# Side-chain swaps in a minibinder against a RiboL-PSP-HEPN domain-containing protein

The target is a bacterial RiboL-PSP-HEPN domain-containing protein.

Target sequence: MSSKHYRELRASVRSLRKHLLPAKFDPTGTYKDRVFTGVVAFRVLCHAAIEQYFEERSIEIAKNAFKQYRSTGLVSLPALALLGFSGREHRLPPATIDAPDPSMRKGWPSVIDTKQRLNDCTRDYIHRVSVENHGIREKHLLAMLVPIGVDPKKIDRLFLSEIDNFGSLRGDYAHTSPTVHTVKRPDPKDALDKIVSLLNLIEPVDKELDAILSLTKH

Starting binder: MSFDDFFDDDDDDFELLKPILAALPKKHKDAFAFLVDVVFDRTNKKGDDGDDGPDYTEEEQEKAWKSFEKVPKSTKRKLLRAVRKVFKRND

The two are predicted to dock like this:
């Protein structure tokens, strides 16, 4: 069974297809200019919808992992990953309970208190995903998914290749001449087929995210 | 108050998107202007003869796409909700 977020993503794409792409596809690829303008808008809005999907799933898991630790003390895989991929330096505990210098007081709980450190790591992660990370290239997906416990070896390599190509301006045209790609006349059926293929490739990732989310629900 | 409550069914489609456009840095406005124009065109195409929609050069479309990549995520989310509501109204 797919997640609510995945079902909403599919519904959004269905609506975008209905309003932005022609109802019938011409096998010759011959359309009025207005059709091709709609294809560009379709691609842009689908990109944003997929990006929002991964952001929402990632933040959902991170928030639940911290909530579980805070309320029960249980450490889930995503809680461990949030600490391990925080970007914060791994250090021995400080020598004193209290900050030795007034300039250190604000940050001291995060260096001595595990709960506060996980809270800060979770907040930093949510900020990176919701504010700083832009796109759905492979690097953006790894930056969102690894810190919540997704095993990158379990991610389908075809999915990573296809989403990376879709997430770049140039990947759409199999790297033909840049001039041809900048003409921006992609066929509406090809654009739809690309998105449908991506949605099908996302579904196993959605199931893995549900499995990870279940670890945060004691 | 939810996003849906703010965008009433009787609202002008441009009025749903106008606050989002006003809040953007100048460098992102082309991306949203492009998307707003296309969305508006698709809601007004009854009786259309096929060539009346907005025309954008290939360079303008490319610029809009590149600009859209750097738009803040909160603004992208607002745009997606607005587009979904406008298209739902025309279902």
């Amino acid at each position: 069974m797919s997640s609510k977020h995945y079902r909403e993503l599919r519904a959004s794409v269905r609506s975008l297809r209905k309003h932005l792409l022609p109802a019938k596809f011409d096998p010759t690829g011959t359309y009025k200019d207005r059709v091709f303008t709609g294809v560009v808008a379709f691609r842009v809005l689908c990109h944003a919808a997929i990006e929002q999907y991964f952001e929402e799933r990632s933040i959902e898991i991170a928030k639940n992992a911290f909530k579980q630790y805070r309320s029960t003390g249980l450490v889930s895989l995503p809680a461990l990953a949030l600490l391990g991929f925080s970007g914060r330096e791994h250090r021995l505990p400080p020598a004193t309970i209290d900050a030795p210098d007034p300039s250190m007081r604000k940050g001291w709980p995060s260096v001595i208190d595990t709960k506060q450190r996980l809270n800060d790591c979770t907040r930093d992660y949510i900020h990176r995903v919701s504010v700083e990370n832009h796109g759905i290239r492979e690097k953006h997906l790894l930056a969102m998914l690894v810190p919540i416990g997704v095993d990158p070896k379990k991610i389908d390599r075809l999915f990573l290749s296809e989403i990376d190509n879709f997430g770049s301006l140039r990947g759409d045209y199999a790297h033909t001449s840049p001039t041809v790609h900048t003409v921006k006349r992609p066929d509406p059926k090809d654009a739809l087929d690309k998105i449908v293929s991506l949605l099908n490739l996302i579904e196993p990732v959605d199931k893995e995210l549900d499995a990870i989310l279940s670890l945060t629900k004691h | 108050m939810s996003f849906d409550d703010f965008f009433d069914d009787d609202d002008d489609d441009f009025e749903l998107l106008k606050p989002i456009l006003a809040a953007l840095p100048k460098k992102h406005k082309d991306a949203f202007a492009f998307l707003v124009d296309v969305v508006f065109d698709r809601t007004n195409k009854k009786g259309d003869d096929g060539d009346d929609g907005p025309d954008y050069t290939e360079e303008e479309q490319e610029k809009a796409w590149k600009s859209f990549e750097k738009v803040p995520k909160s603004t992208k989310r607002k745009l997606l909700r607005a587009v979904r509501k406008v298209f739902k109204r025309n279902d």

All structures and binding changes described here are computed predictions, not measurements.

## 1. G53Q+E62A+R77F+R84V

Should the binder carry G53Q+E62A+R77F+R84V, its predicted affinity rises, and this variant becomes the current lead. Phe77 trades arginine's salt bridge to target Glu55 for packing against Glu51, keeping the Gln52 contact. Val84 reaches target Leu16, Gln53 rests against target Arg34, and position 62 still has no steady partner. Added packing may outweigh the lost charge pairing, but no swap is isolated.

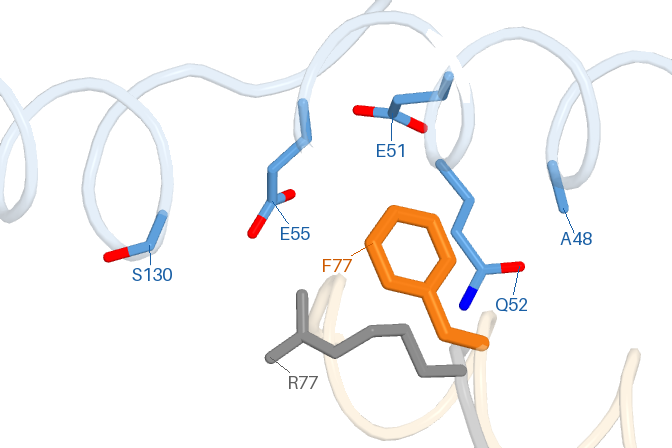
R77F near target Glu51, Gln52 and Glu55, with the old side chain gray, the new one orange and target residues blue. The close-ups each come from a single predicted structure, whose polar contacts are dashed; the text goes by what most predictions agree on, which may be fewer bonds.

## 2. F68M

Against the current lead, F68M has much lower predicted affinity. Methionine in helix 4 touches target Val44, as phenylalanine does, but the binder shifts position. The rigid ring may seat the helix in a way that a flexible chain cannot.

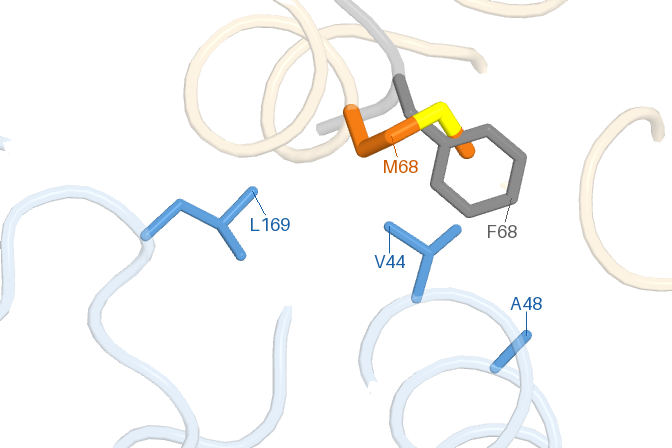
F68M beside target Val44, Ala48 and Leu169.

## 3. K73I+K88R

The takeaway for K73I+K88R is that predicted binding deteriorates sharply, leaving no reliable placement. In the current lead, binder Lys73 pairs with target Glu55 and hydrogen-bonds to the backbone of Val129 and Asn133. Isoleucine's side chain can do neither. Binder Lys88 only grazes target Ser15, making position 73 the likelier cause.

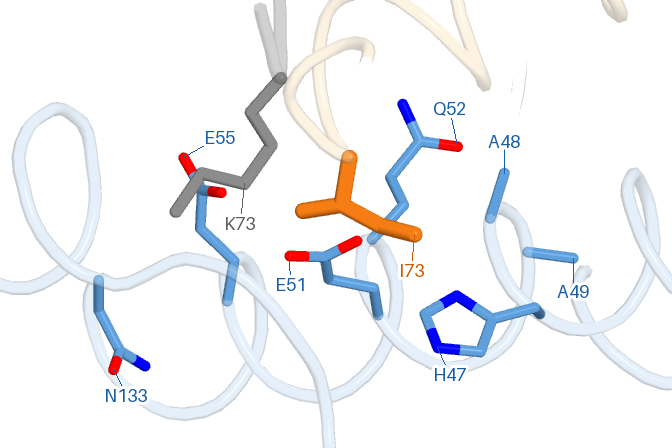
K73I laid onto the earlier design's pose, near target Glu51, Glu55 and Asn133.

## 4. V38F+D41Y+Q61I+E69N

Introduced into this binder, V38F+D41Y+Q61I+E69N is a major predicted setback. Tyr41 gives up aspartate's salt bridge to target Arg34 and finds no steady replacement. Phe38 leaves target Ala41 and reaches Leu20 and Gly38, while binder Arg42 stops packing against target His19 and Arg34. Ile61 adds contacts and Asn69 brushes target Arg170, but these apparently cannot offset the disruption along helix 3.

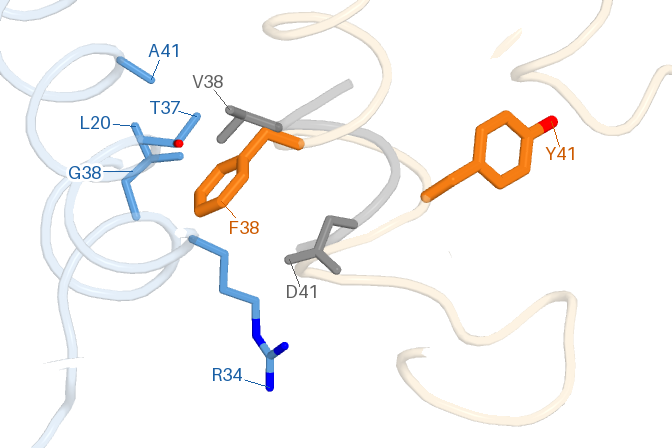
V38F and D41Y near target Leu20, Arg34, Thr37, Gly38 and Ala41.

## 5. R42Q+K73Q+L80F+V83W

On this prediction, R42Q+K73Q+L80F+V83W makes binding much weaker, and the docking becomes uncertain. The glutamines replace two charged binder residues that hydrogen-bond to the target backbone. Larger rings also replace Leu80, which lies against target Leu45, Ala48 and Ala49, and Val83, which meets Leu45. Lost bonds, crowding or both could be responsible.

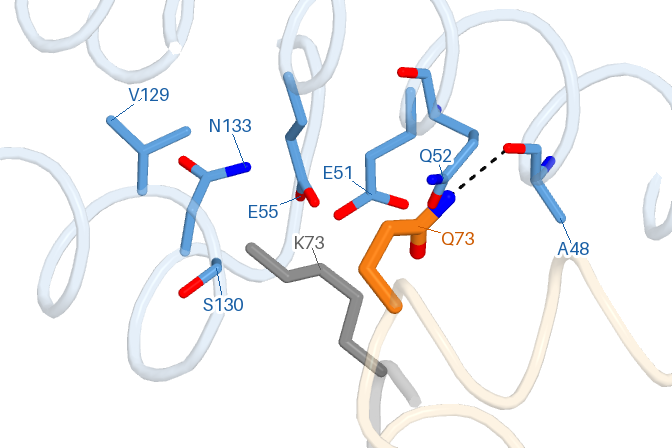
K73Q near target Glu51, Glu55, Val129 and Asn133.

## 6. V38A+Q61D+E69D+K73R

Should the binder carry V38A+Q61D+E69D+K73R, its predicted affinity falls steeply, with no dependable binding position. Arg73 keeps the positive charge, but its broad tip may fit lysine's site poorly. Ala38 also shortens a side chain that meets target Thr37 and Ala41, and Asp61 puts charge where glutamine touches target Val40. The cause remains unresolved.

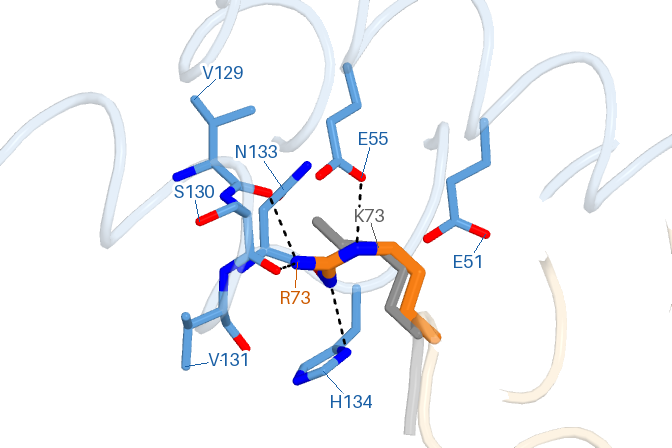
K73R near target Glu55, Val129, Asn133 and His134.

## 7. R42K

For R42K, predicted affinity is lower than the current lead's. Binder Arg42, in helix 3, hydrogen-bonds to the backbone of target His19 and Arg34 and packs against both, despite the latter's like charge. Lysine merely skims His19. Arginine's branched, hydrogen-bonding tip therefore seems to matter more than charge alone.

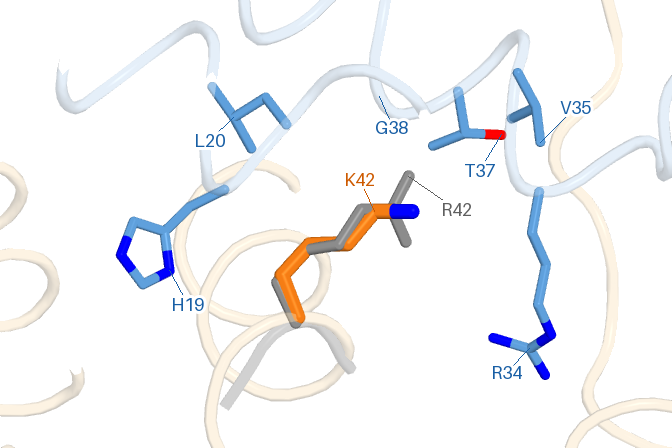
R42K near target His19, Leu20 and Arg34.

## 8. F34A+V83Y

With F34A+V83Y, the takeaway is a severe decline in predicted binding, and the complex cannot be placed reliably. Ala34 removes the ring covering target Thr37, Val40 and Ala41, while Tyr83 adds bulk where valine meets target Leu45. A gap at one site or crowding at the other could explain this.

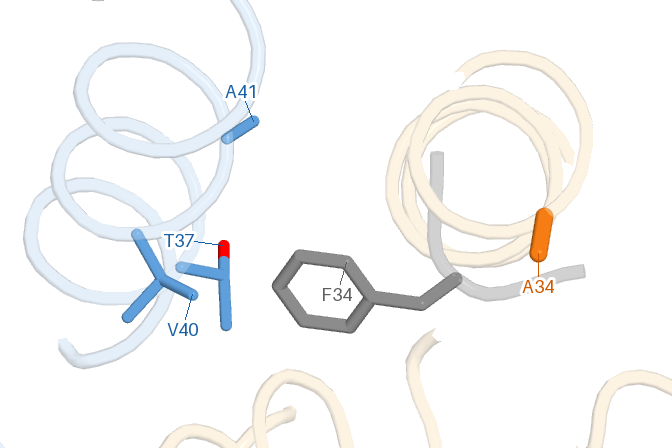
F34A laid onto the earlier design's pose, beside target Thr37, Val40 and Ala41.

## 9. E69R+F77L+V84K+F87W

In this binder, E69R+F77L+V84K+F87W is a large predicted setback, with no trustworthy docking. Lys84 puts charge where valine touches target Leu16, and Trp87 enlarges a ring lying against target Leu16, His19 and Leu20. Either may disturb this largely nonpolar patch, though the smaller Leu77 and the charge reversal at 69 could contribute.

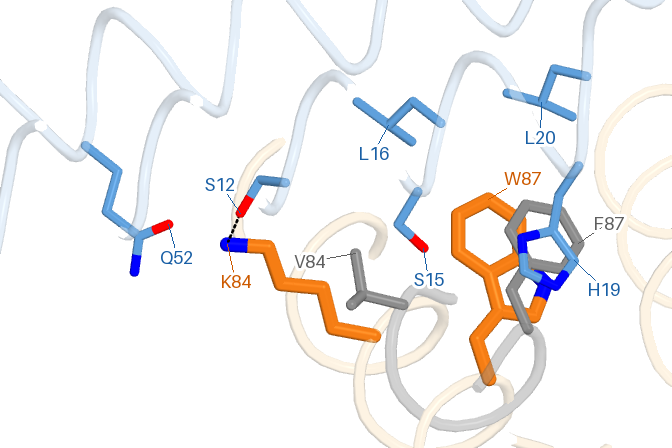
F87W and V84K near target Ser12, Leu16, His19 and Leu20.

## 10. D55Q+K76Y+F77D+L80K

On this prediction, D55Q+K76Y+F77D+L80K would bind far more weakly, in no well-defined position. Asp77 brings negative charge to a site beside target Glu51, and Lys80 brings positive charge to one facing target Leu45, Ala48 and Ala49. These likely mismatches may swamp any benefit from removing binder Asp55's charge near target Asp33.

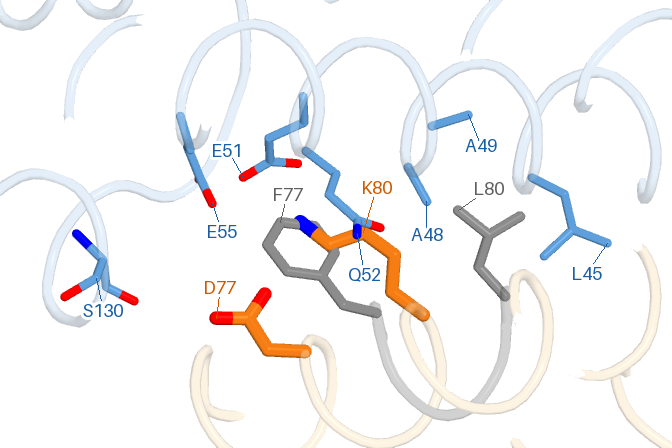
L80K and F77D near target Leu45, Ala48, Ala49 and Glu51.

## 11. R42W

Should the binder carry R42W, its affinity is expected to fall. Tryptophan keeps a hydrogen bond to the backbone of target His19 and packs against Leu20, Arg34 and Val35. Like lysine, however, it loses the bond to the Arg34 backbone, which suggests that packing cannot replace arginine's bridge between the two sites.

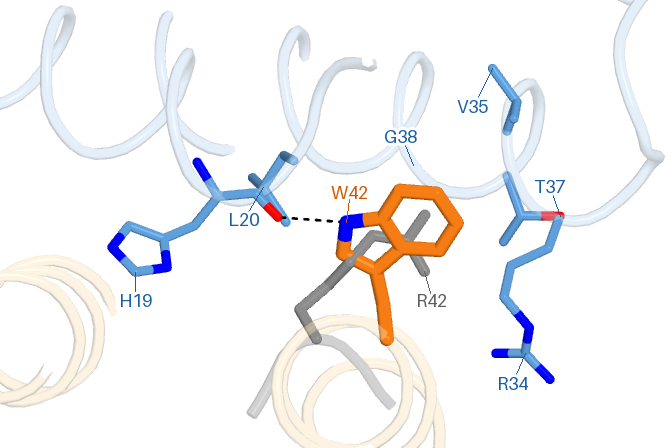
R42W near target His19, Leu20, Arg34 and Val35.

## 12. D55E+D91L

Relative to the current lead, D55E+D91L has far lower predicted affinity and no credible placement. The binder's terminal Asp91 forms a salt bridge with target Lys18 and a hydrogen bond with His19, which a leucine side chain cannot supply. That loss is a plausible cause, although Glu55 also lengthens an acid near target Asp33.

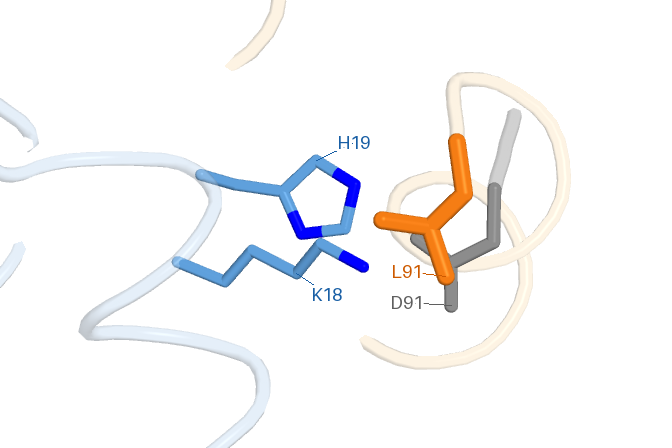
D91L beside target Lys18 and His19.

## 13. E58P+W65E

The takeaway for E58P+W65E is that predicted binding improves, making this the current lead. Tryptophan at 65 packs against target Arg43, Val44 and Leu169, whereas glutamate forms a salt bridge with Arg43 and touches Val40 and Val44. Pro58 keeps contact with target Arg185 but releases Lys184, and binder Gln61 gains hydrogen bonds to target Thr37 and the Asp33 backbone. Helix 4 may sit better, though the two swaps cannot be separated.

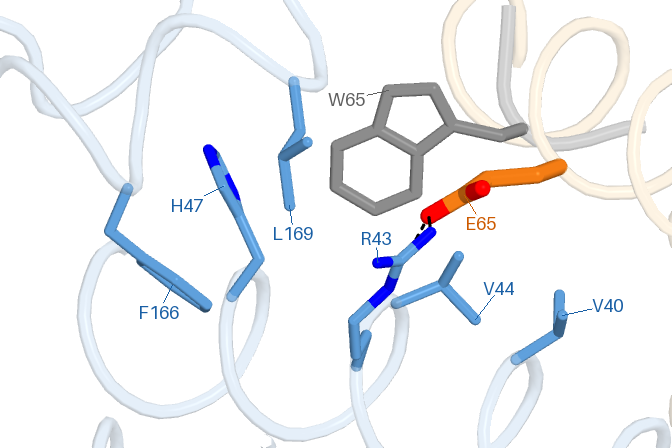
W65E near target Val40, Arg43, Val44 and Leu169.

## 14. R42S+K76M

Introduced into the current lead, R42S+K76M is a heavy setback for predicted binding, leaving the docking unresolved. Met76 removes a like charge near target Arg170, but serine is probably too short for Arg42's bonds to the backbone of target His19, Leu20 and Arg34. This agrees with the other swaps at 42.

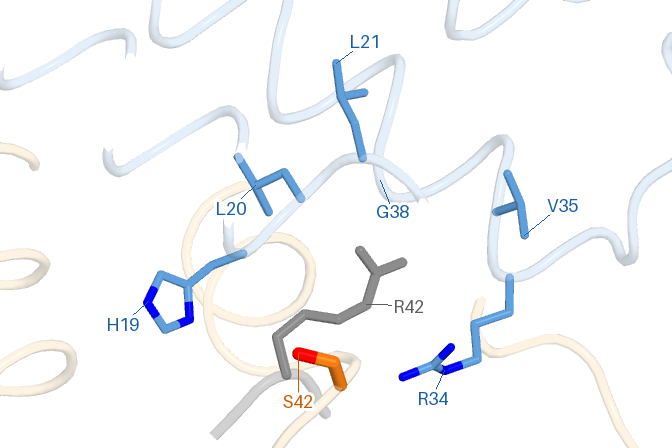
R42S laid onto the earlier design's pose, near target His19, Leu20 and Arg34.

## 15. T57V+E65K+K76V+D91E

On this prediction, T57V+E65K+K76V+D91E weakens binding greatly, and no reliable arrangement emerges. Lys65 reverses the charge that pairs with target Arg43, and the longer Glu91 may misalign contacts with target Lys18 and His19. Both are plausible causes, while the residues replaced at 57 and 76 contribute little direct contact.

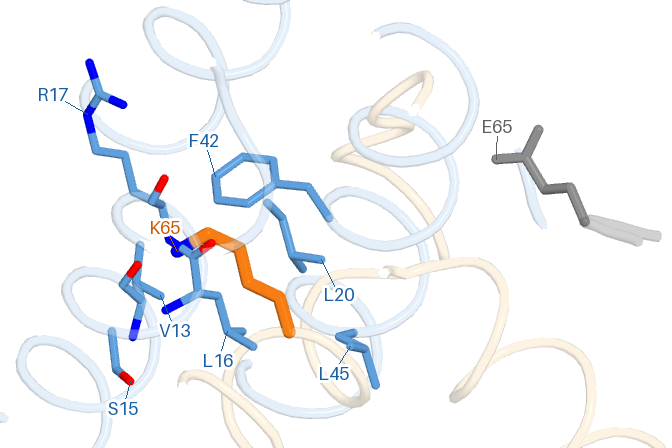
E65K laid onto the earlier design's pose, with target Leu16, Arg17, Leu20, Phe42 and Leu45.

## 16. K66H+F68H

Should the binder carry K66H+F68H, its predicted affinity drops sharply and its position becomes uncertain. Binder Lys66 has no steady partner, whereas Phe68 rests on target Val44. Together with F68M, this suggests that position 68 needs a ring that is also nonpolar.

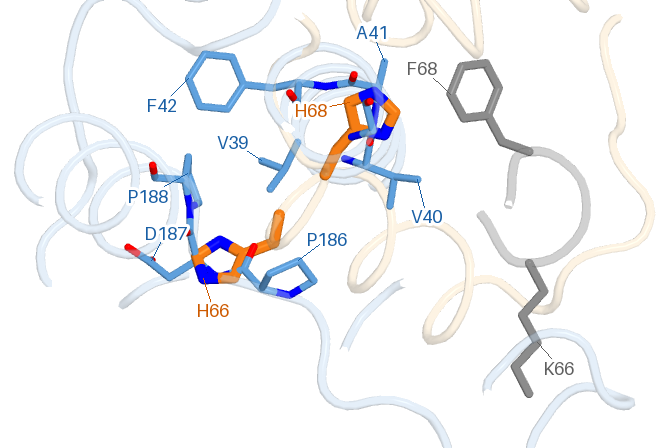
K66H and F68H laid onto the earlier design's pose, with target Val40, Ala41 and Val44.

## 17. Q61S

For Q61S, predicted affinity is similar to that of the current lead, which is retained. Serine touches target Val40 but gives up glutamine's hydrogen bonds to Thr37 and the Asp33 backbone, along with packing on Phe36 and Thr37. Those contacts appear to add little net benefit.

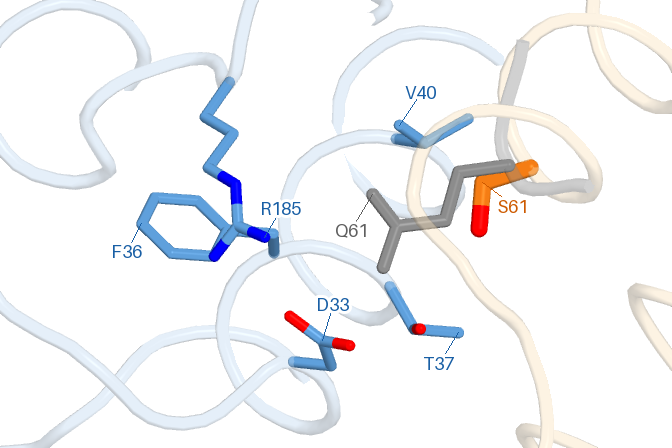
Q61S near target Asp33, Phe36, Thr37 and Val40.

## 18. V71A

For V71A, the takeaway is improved predicted binding, and it becomes the current lead. Valine in this loop has no steady partner, and alanine only brushes target His134, so direct contacts do not explain the gain. Elsewhere, binder Leu35, Glu59 and Glu69 now meet target Val44, Val183 and His47, respectively, while some other contacts lapse. The smaller residue may let the helices resettle.

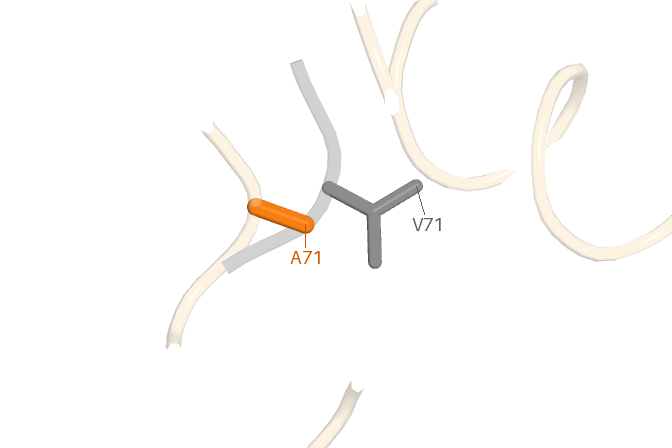
V71A, with no target residue close enough to be drawn.

## The final design and what the target favors

The best design combines G53Q+E62A+R77F+R84V, E58P+W65E and V71A. It has a confidently modelled interface and is predicted to bind far better than the starting binder.

Final binder: MSFDDFFDDDDDDFELLKPILAALPKKHKDAFAFLVDVVFDRTNKKGDDGDDQPDYTPEEQAKAEKSFEKAPKSTKFKLLRAVVKVFKRND

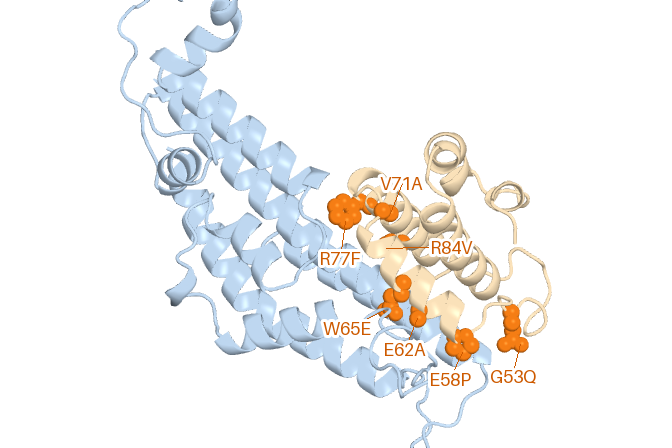
The final complex, with the target pale blue, the binder pale orange and side chains that differ from the start as orange spheres.

The predictions favor a nonpolar core. Binder Phe34, Leu35, Val38, Phe68 and Leu80 cover the target helix from Thr37 to Ala49, Phe77 adjoins them at Glu51 and Gln52, and Val84 and Phe87 cover the patch around Leu16.

Around this core, they favor precisely placed polar groups. Binder Arg42 bonds to the target backbone, and Lys73 combines backbone bonds with salt bridges to target Glu51 and Glu55. Binder Asp41, Glu65 and Asp91 pair with target Arg34, Arg43 and Lys18, respectively. Position 61 tolerates serine.

Single swaps give the clearest support for keeping Arg42 and Phe68 and for alanine at 71. More tentatively, the combined swaps argue against adding charge or bulk to the core, removing the Phe34 ring, replacing Lys73 or Asp91, or placing a positive charge at 65.